User: A lone histidine sits among leucines and glutamates on a helix of this helix-turn-helix protein from Brevibacterium. I have an antibody Fv modelled against that stretch.

Target: MQVATNVRRCRLRQDWSLSTLAEVMTTKAGRTINASGLQKIEAGVRRVDVDDLMALALCLGVTPNTLLLPYSYSDETSYAITGGADAWTGRQLWEWARGREALPVEVANTEVAQLLDQLRRHEFVLNNNPDESDGQDDGDD

Starting design: VH: QVQLVESGGNVVQPGRSLRLSCTASGFTFSRSPMHWVRQAPDKGLEWVAIIFYDGTTKFYADSVKGRFTISRDNSKDTLYLQMNSLRAEDTAVYYCAKNIGIYEPIIAMDVWGQGTTVTVSS VL: DIQMTQSPSTLSASVGDRVTITCRASQSYENNLAWYQQKPGKAPKLLIYKVTTLHSGVPSRFSGSGSGTEFTLTISGLQPDDFATYYCQQLNSLVTFGQGTKVEIK

The predicted pose of the binder on its target:
Amino acid sequence: MQVATNVRRCRLRQDWSLSTLAEVMTTKAGRTINASGLQKIEAGVRRVDVDDLMALALCLGVTPNTLLLPYSYSDETSYAITGGADAWTGRQLWEWARGREALPVEVANTEVAQLLDQLRRHEFVLNNNPDESDGQDDGDD
Amino acid sequence: QVQLVESGGNVVQPGRSLRLSCTASGFTFSRSPMHWVRQAPDKGLEWVAIIFYDGTTKFYADSVKGRFTISRDNSKDTLYLQMNSLRAEDTAVYYCAKNIGIYEPIIAMDVWGQGTTVTVSS
Amino acid sequence: DIQMTQSPSTLSASVGDRVTITCRASQSYENNLAWYQQKPGKAPKLLIYKVTTLHSGVPSRFSGSGSGTEFTLTISGLQPDDFATYYCQQLNSLVTFGQGTKVEIK
Repeated sequence: MQVATNVRRCRLRQDWSLSTLAEVMTTKAGRTINASGLQKIEAGVRRVDVDDLMALALCLGVTPNTLLLPYSYSDETSYAITGGADAWTGRQLWEWARGREALPVEVANTEVAQLLDQLRRHEFVLNNNPDESDGQDDGDD
Repeated sequence: QVQLVESGGNVVQPGRSLRLSCTASGFTFSRSPMHWVRQAPDKGLEWVAIIFYDGTTKFYADSVKGRFTISRDNSKDTLYLQMNSLRAEDTAVYYCAKNIGIYEPIIAMDVWGQGTTVTVSS
Repeated sequence: DIQMTQSPSTLSASVGDRVTITCRASQSYENNLAWYQQKPGKAPKLLIYKVTTLHSGVPSRFSGSGSGTEFTLTISGLQPDDFATYYCQQLNSLVTFGQGTKVEIK
């Protein structure tokens, strides 16, 4: 489980004990998970809900993506991120999570299929990246 | 208000070149795919080309491949059509058009300019 | 060459009529079909995209339907403002327009 591995990696990079992380979770995020609960999370025995994920990310000083995704930015290894058969490389997953690139799909070798794929990729970027100028200039004239 | 204004239409001889411009205002040009569409006198609409926001991803109708080049300058909110080796059948009103932005892969042109006229004749 | 076929080429109608324009296409890619209205000397205006979705500001008397290779634009209760030429647009080899349908006053 990627979350279990990533929480452990991030905690150990800080040179923190489980008790230290539990303390930071309480003081910084207002969440009560003791060292035993954190041990179960890192062992992959306890599920992490979204609220705990956000709190862990905040406390460990990382983004939620750093806890969710494989810690790899290469094209050498593919990872499944759902229960399905599809897998993508670390670079593809990170570009996808940052809203920079759609995950690739198989595309027929015709011009219309290529046009539609480019349009799908284009719309993915727009859908995941709000227009930075729109909100800043709205109504300000 | 959202607006597109074409310019550069002229009367030219066959074999010559012409460059059309389209200036945009009232929307974020750099996030919109842009089209050229033409209409010959008393004829229907003919799609010419599309360019994506990156300025390098482009598609052309077969009738203009190798002769026309679509390009854009996002710093000037301007779309271009370079037309080389012009033929009589290129005589038309040329429209620029904005692709709809609905977060789905749909081709639909929701904003059009008023057109610029190109006449290719001896 | 694959072409869209619109029928009829010209349609005479009276205010209040229900008119139907048909567009036959070689295939429909991911519901990528749109309808445009054009008046003489003016640029086209988008009416409908995704087969059935009315573009913002288009009156509800316009509707689209169809699937597969046959699509229909319907105007229910034709108004004086609706006398114009209508084009369908789809994706087949690339972006393709139909030949157009002129709706004239009877």

How does the Fv sit?

Reply: That histidine, H122, meets VH CDR-H1 and CDR-H2. The site runs along the helix from E111 to N127, then into a loop bearing D131. All structures and binding outcomes here come from prediction, with nothing measured. Numbering is sequential along each chain; binder residues carry VH or VL, and bare residue names are the target's.

User: What does VH G101L do?

Reply: It is predicted to be tolerated, with no real change. This CDR-H3 glycine has no steady contact, and leucine only grazes E123 and L126. The starting design remains the incumbent.

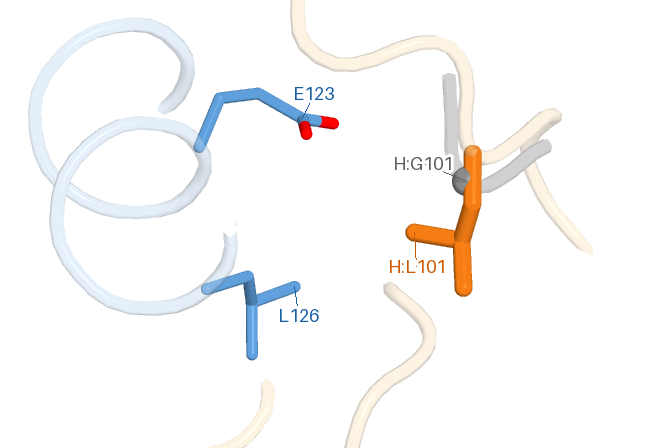
VH G101L near E123 and L126, with the old side chain gray, the new one orange and target residues blue. The close-ups each come from a single predicted structure, whose polar contacts are dashed; the text counts only contacts that most of the models share.

User: And VH P33V, in CDR-H1?

Reply: Predicted affinity rises, making this variant the incumbent. Both side chains pack on H122, so the direct contact explains little. The neighbors may matter: VH I107 takes over L115 from VH I50 and VH F52, and VL L91 gains V112.

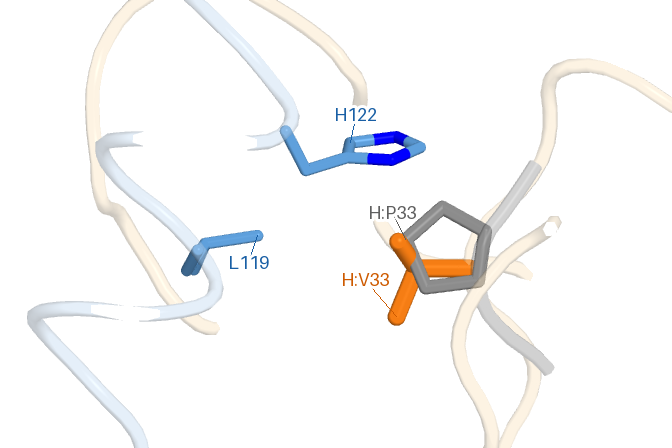
VH P33V with L119 and H122.

User: What about VH P105A + VL N32Q + VL N92L?

Reply: The combination is predicted to boost binding, and all three carry forward. VH A105 keeps proline's packing on L119 and R120 and adds a backbone hydrogen bond to E123, plausibly through the amide hydrogen that proline lacks. The longer VL Q32 rests on L116, which asparagine only brushes, while VL position 92 still hardly reaches V112. This variant alone cannot divide the credit.

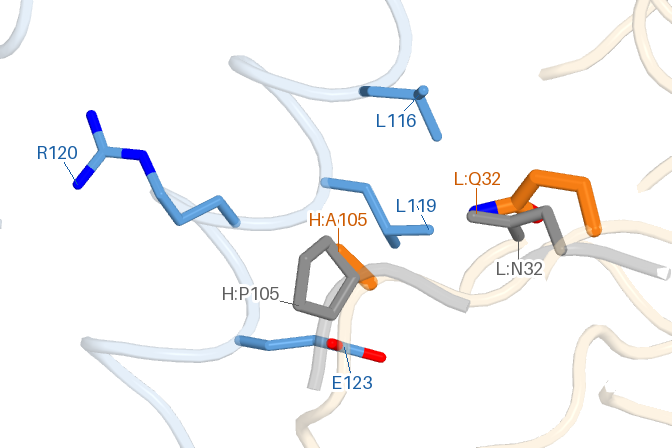
VH P105A and VL N32Q with L116, L119, R120 and E123.

User: How does VH R31Y fare?

Reply: It is predicted to be severely damaging. In CDR-H1, arginine hydrogen-bonds to the backbone of L126 and N129, where the helix ends. Tyrosine still packs on L126 and D131 and bonds to D131 and H122, but arginine's bonds disappear, as does the one from VH T28 to D131. A flexible, positive donor probably suits these carbonyls and the acidic loop better.

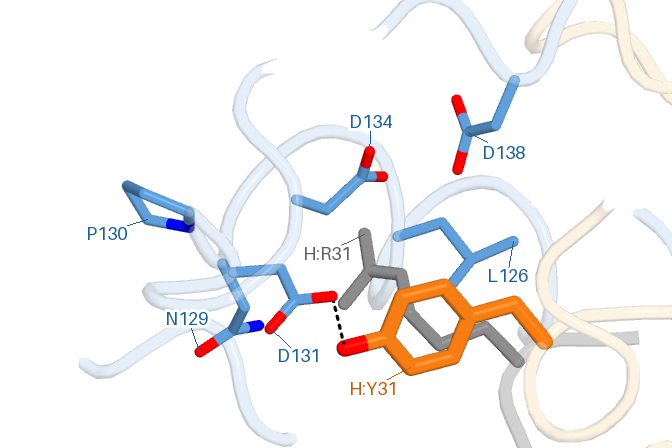
VH R31Y with L126, N129, P130 and D131.

User: Suppose we take VH Y53F + VH A105P + VL L91F.

Reply: Predicted affinity falls, so the incumbent stays. VH F53 lacks the hydroxyl that bonds to the H122 backbone, and trades L126 for V125. Proline forfeits the backbone bond to E123, while VL F91 adds packing on L115. The lost bonds are suspects, but no substitution is isolated.

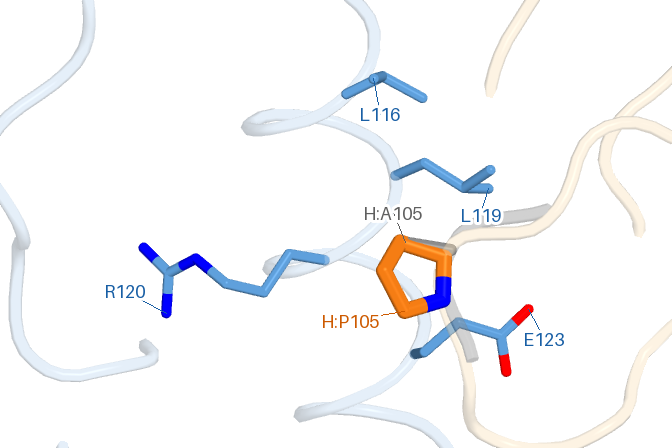
VH A105P with L116, L119, R120 and E123.

User: What happens with VH F52W + VH N99I + VH E104H?

Reply: Together they are predicted to diminish binding sharply. In CDR-H2, tryptophan bonds to the Q118 backbone but gives up phenylalanine's packing on H122. VH position 99 stays marginal, and VH H104 bonds to E123 in place of glutamate's backbone bond. VH R31 and VH T28 also lose bonds to L126 and D131, suggesting a wider disturbance that I cannot pin on one change.

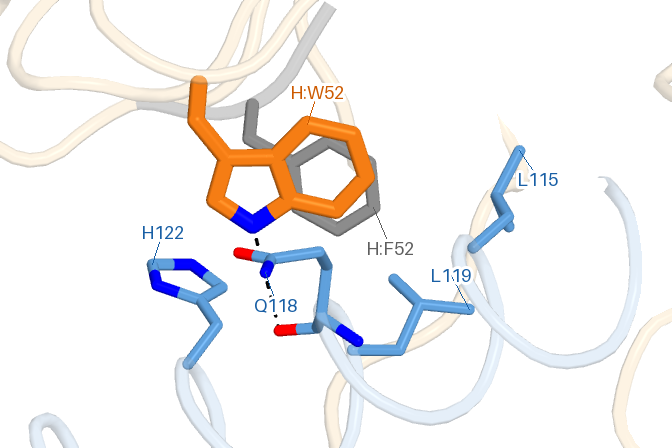
VH F52W with L115, Q118, L119 and H122.

User: And VH Y53W alone?

Reply: Predicted affinity holds about level, and tyrosine stays. Tryptophan loses the bond to the H122 backbone yet still covers H122 and L126. That bond therefore seems dispensable, at least when a large ring keeps both contacts.

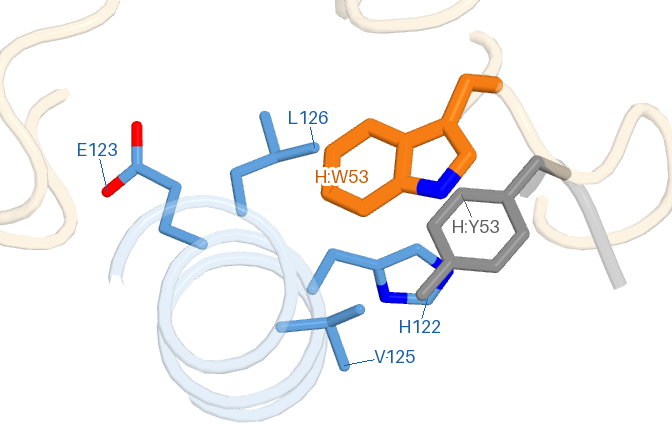
VH Y53W with H122, E123, V125 and L126.

User: What about its neighbor, with VH D54H?

Reply: This substitution is predicted to be damaging. Aspartate packs against H122 and hydrogen-bonds to it, whereas histidine finds no lasting contact, and VH Y53 slips off L126. A short carboxylate is likely the better partner for the target's imidazole.

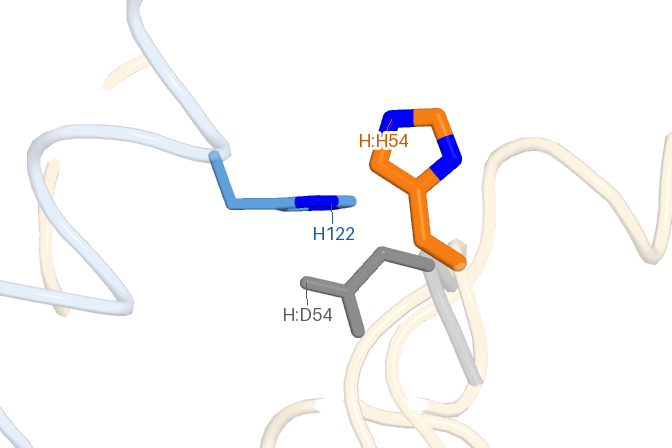
VH D54H with H122.

User: How about VH F59W + VH N99D + VH Y103L?

Reply: Predicted affinity falls steeply. In the incumbent, VH F59 lies on Q114, L115 and Q118, VH Y103 covers E123, L126 and N127, and VH N99 skims L119. The variant yields no reliable pose, so there are no new contacts to explain the loss or assign blame.

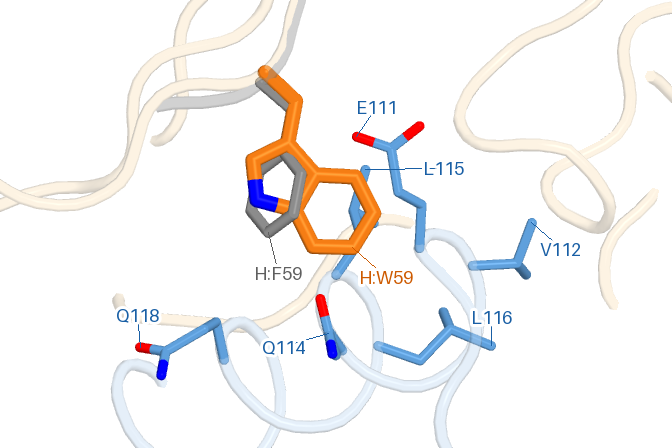
VH F59W, with the variant overlaid on the earlier design's pose, near Q114, L115 and Q118.

User: What does VL L91G do?

Reply: It is predicted to diminish binding greatly. This CDR-L3 leucine packs on V112 and L116, while glycine scarcely meets V112. VH I107 shifts from L119 to L116, as though filling the gap. That hydrophobic patch apparently needs a substantial nonpolar side chain.

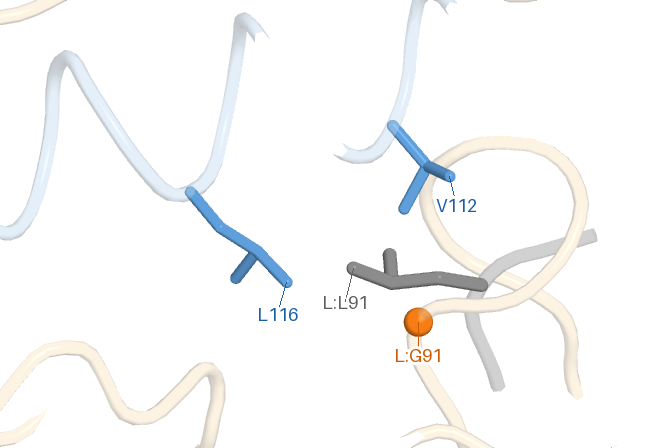
VL L91G with V112 and L116.

User: And VH T57L + VH I106Y + VL L94Q?

Reply: The trio is predicted to be damaging. VL Q94 exchanges packing on E111, V112 and L115 for a hydrogen bond to E111. VH L57 keeps Q118 but loses H122, VH position 106 remains peripheral to L119, and VH F59 leaves Q114 and Q118 for E111. Lost packing is a plausible cause, though the effects cannot be separated.

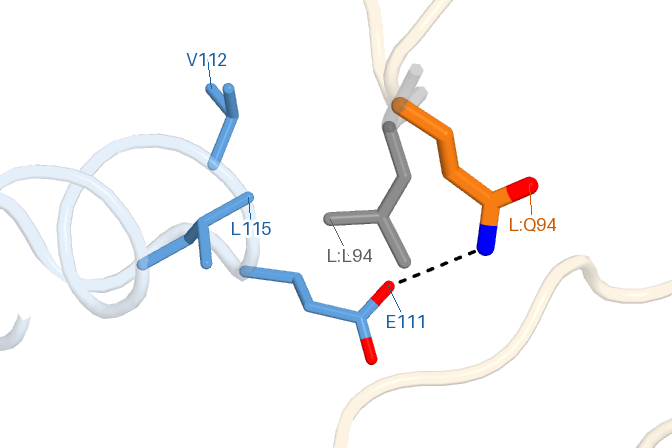
VL L94Q with E111, V112 and L115.

User: What if VH G101L goes onto the present incumbent?

Reply: Here it is predicted to be advantageous, and it carries forward. Glycine just brushes E123, but leucine now packs on both E123 and L126. The substitutions adopted since its earlier, neutral showing may position CDR-H3 so that it can reach.

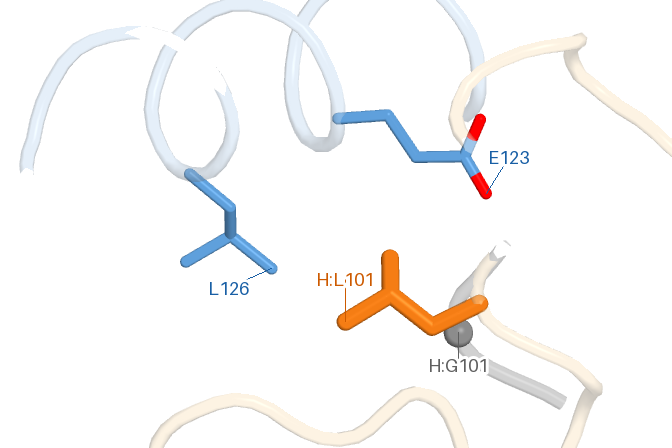
VH G101L with E123 and L126.

User: And VH A108S?

Reply: It is predicted to be tolerated, without gain, so alanine stays. Neither residue at this CDR-H3 position steadily contacts the target, which probably leaves the hydroxyl nothing to contribute.

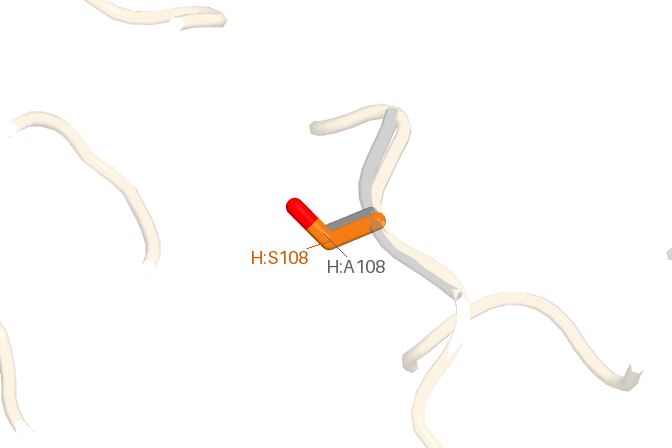
VH A108S, with no target residue close enough to draw.

User: What about VH R31I + VL Y29N + VL L92I?

Reply: Predicted affinity falls a long way. VH I31 keeps packing on L126 but loses D131 and the bonds to the L126 and N129 backbone; VH T28 leaves D131 too. In CDR-L1, asparagine only skims V112 and L116, where tyrosine packs, and VL position 92 stays marginal. Both ends of the interface thin out, so arginine's removal need not be the whole cause.

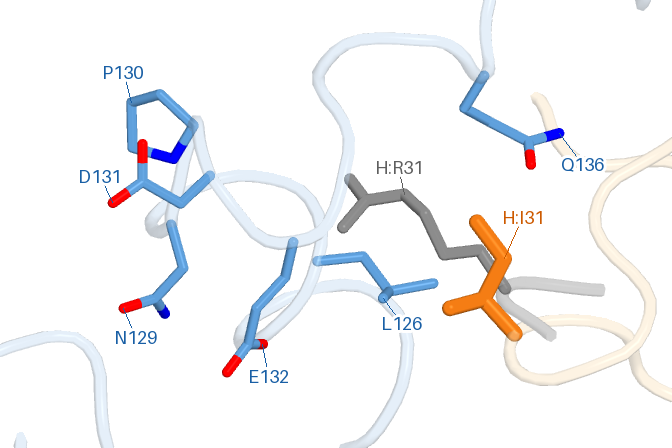
VH R31I with L126, N129, P130 and D131.

User: And VH A105P by itself?

Reply: The reversion is predicted to diminish binding. Packing on L119 and R120 survives, but the backbone bond to E123 goes, and VH Y53 and VH D54 lose their bonds to H122. A new salt bridge from VH R31 to D131 does not compensate. This isolates alanine's advantage, which likely lies in its free backbone amide.

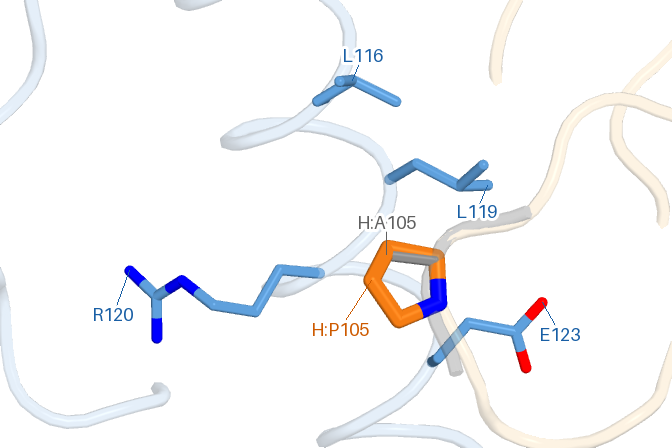
VH A105P with L116, L119, R120 and E123.

User: Where does that leave the design?

Reply: The best design carries VH P33V + VH G101L + VH P105A + VL N32Q + VL N92L. Its predicted binding is far better than the start's, with a confidently modelled interface.

Final design: VH: QVQLVESGGNVVQPGRSLRLSCTASGFTFSRSVMHWVRQAPDKGLEWVAIIFYDGTTKFYADSVKGRFTISRDNSKDTLYLQMNSLRAEDTAVYYCAKNILIYEAIIAMDVWGQGTTVTVSS VL: DIQMTQSPSTLSASVGDRVTITCRASQSYENQLAWYQQKPGKAPKLLIYKVTTLHSGVPSRFSGSGSGTEFTLTISGLQPDDFATYYCQQLLSLVTFGQGTKVEIK

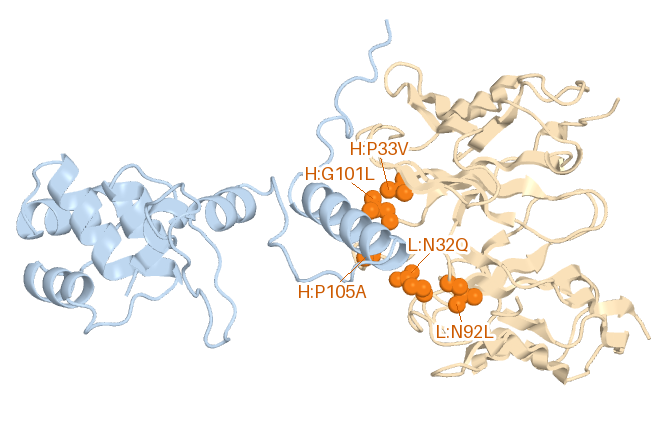
The final complex, target pale blue and binder pale orange, with side chains that differ from the start as orange spheres.

User: So what does this target want?

Reply: The predictions favor nonpolar cover over V112, L115, L116 and L119, supplied by VL L91 and, with less direct evidence, VL Y29, VL L94, VH F59 and VH I107. Around H122, they favor aromatics at VH 52 and 53, aspartate at VH 54, and valine over proline at VH 33. E123 suits a backbone donor at VH 105 and, in the right background, leucine at VH 101, which shares L126 with VH Y103. The helix end prefers arginine at VH 31.

They disfavor proline at VH 105, glycine at VL 91, histidine at VH 54 and replacing VH R31. A new side-chain hydrogen bond is no assurance of gain when existing packing or backbone contacts are lost along with it.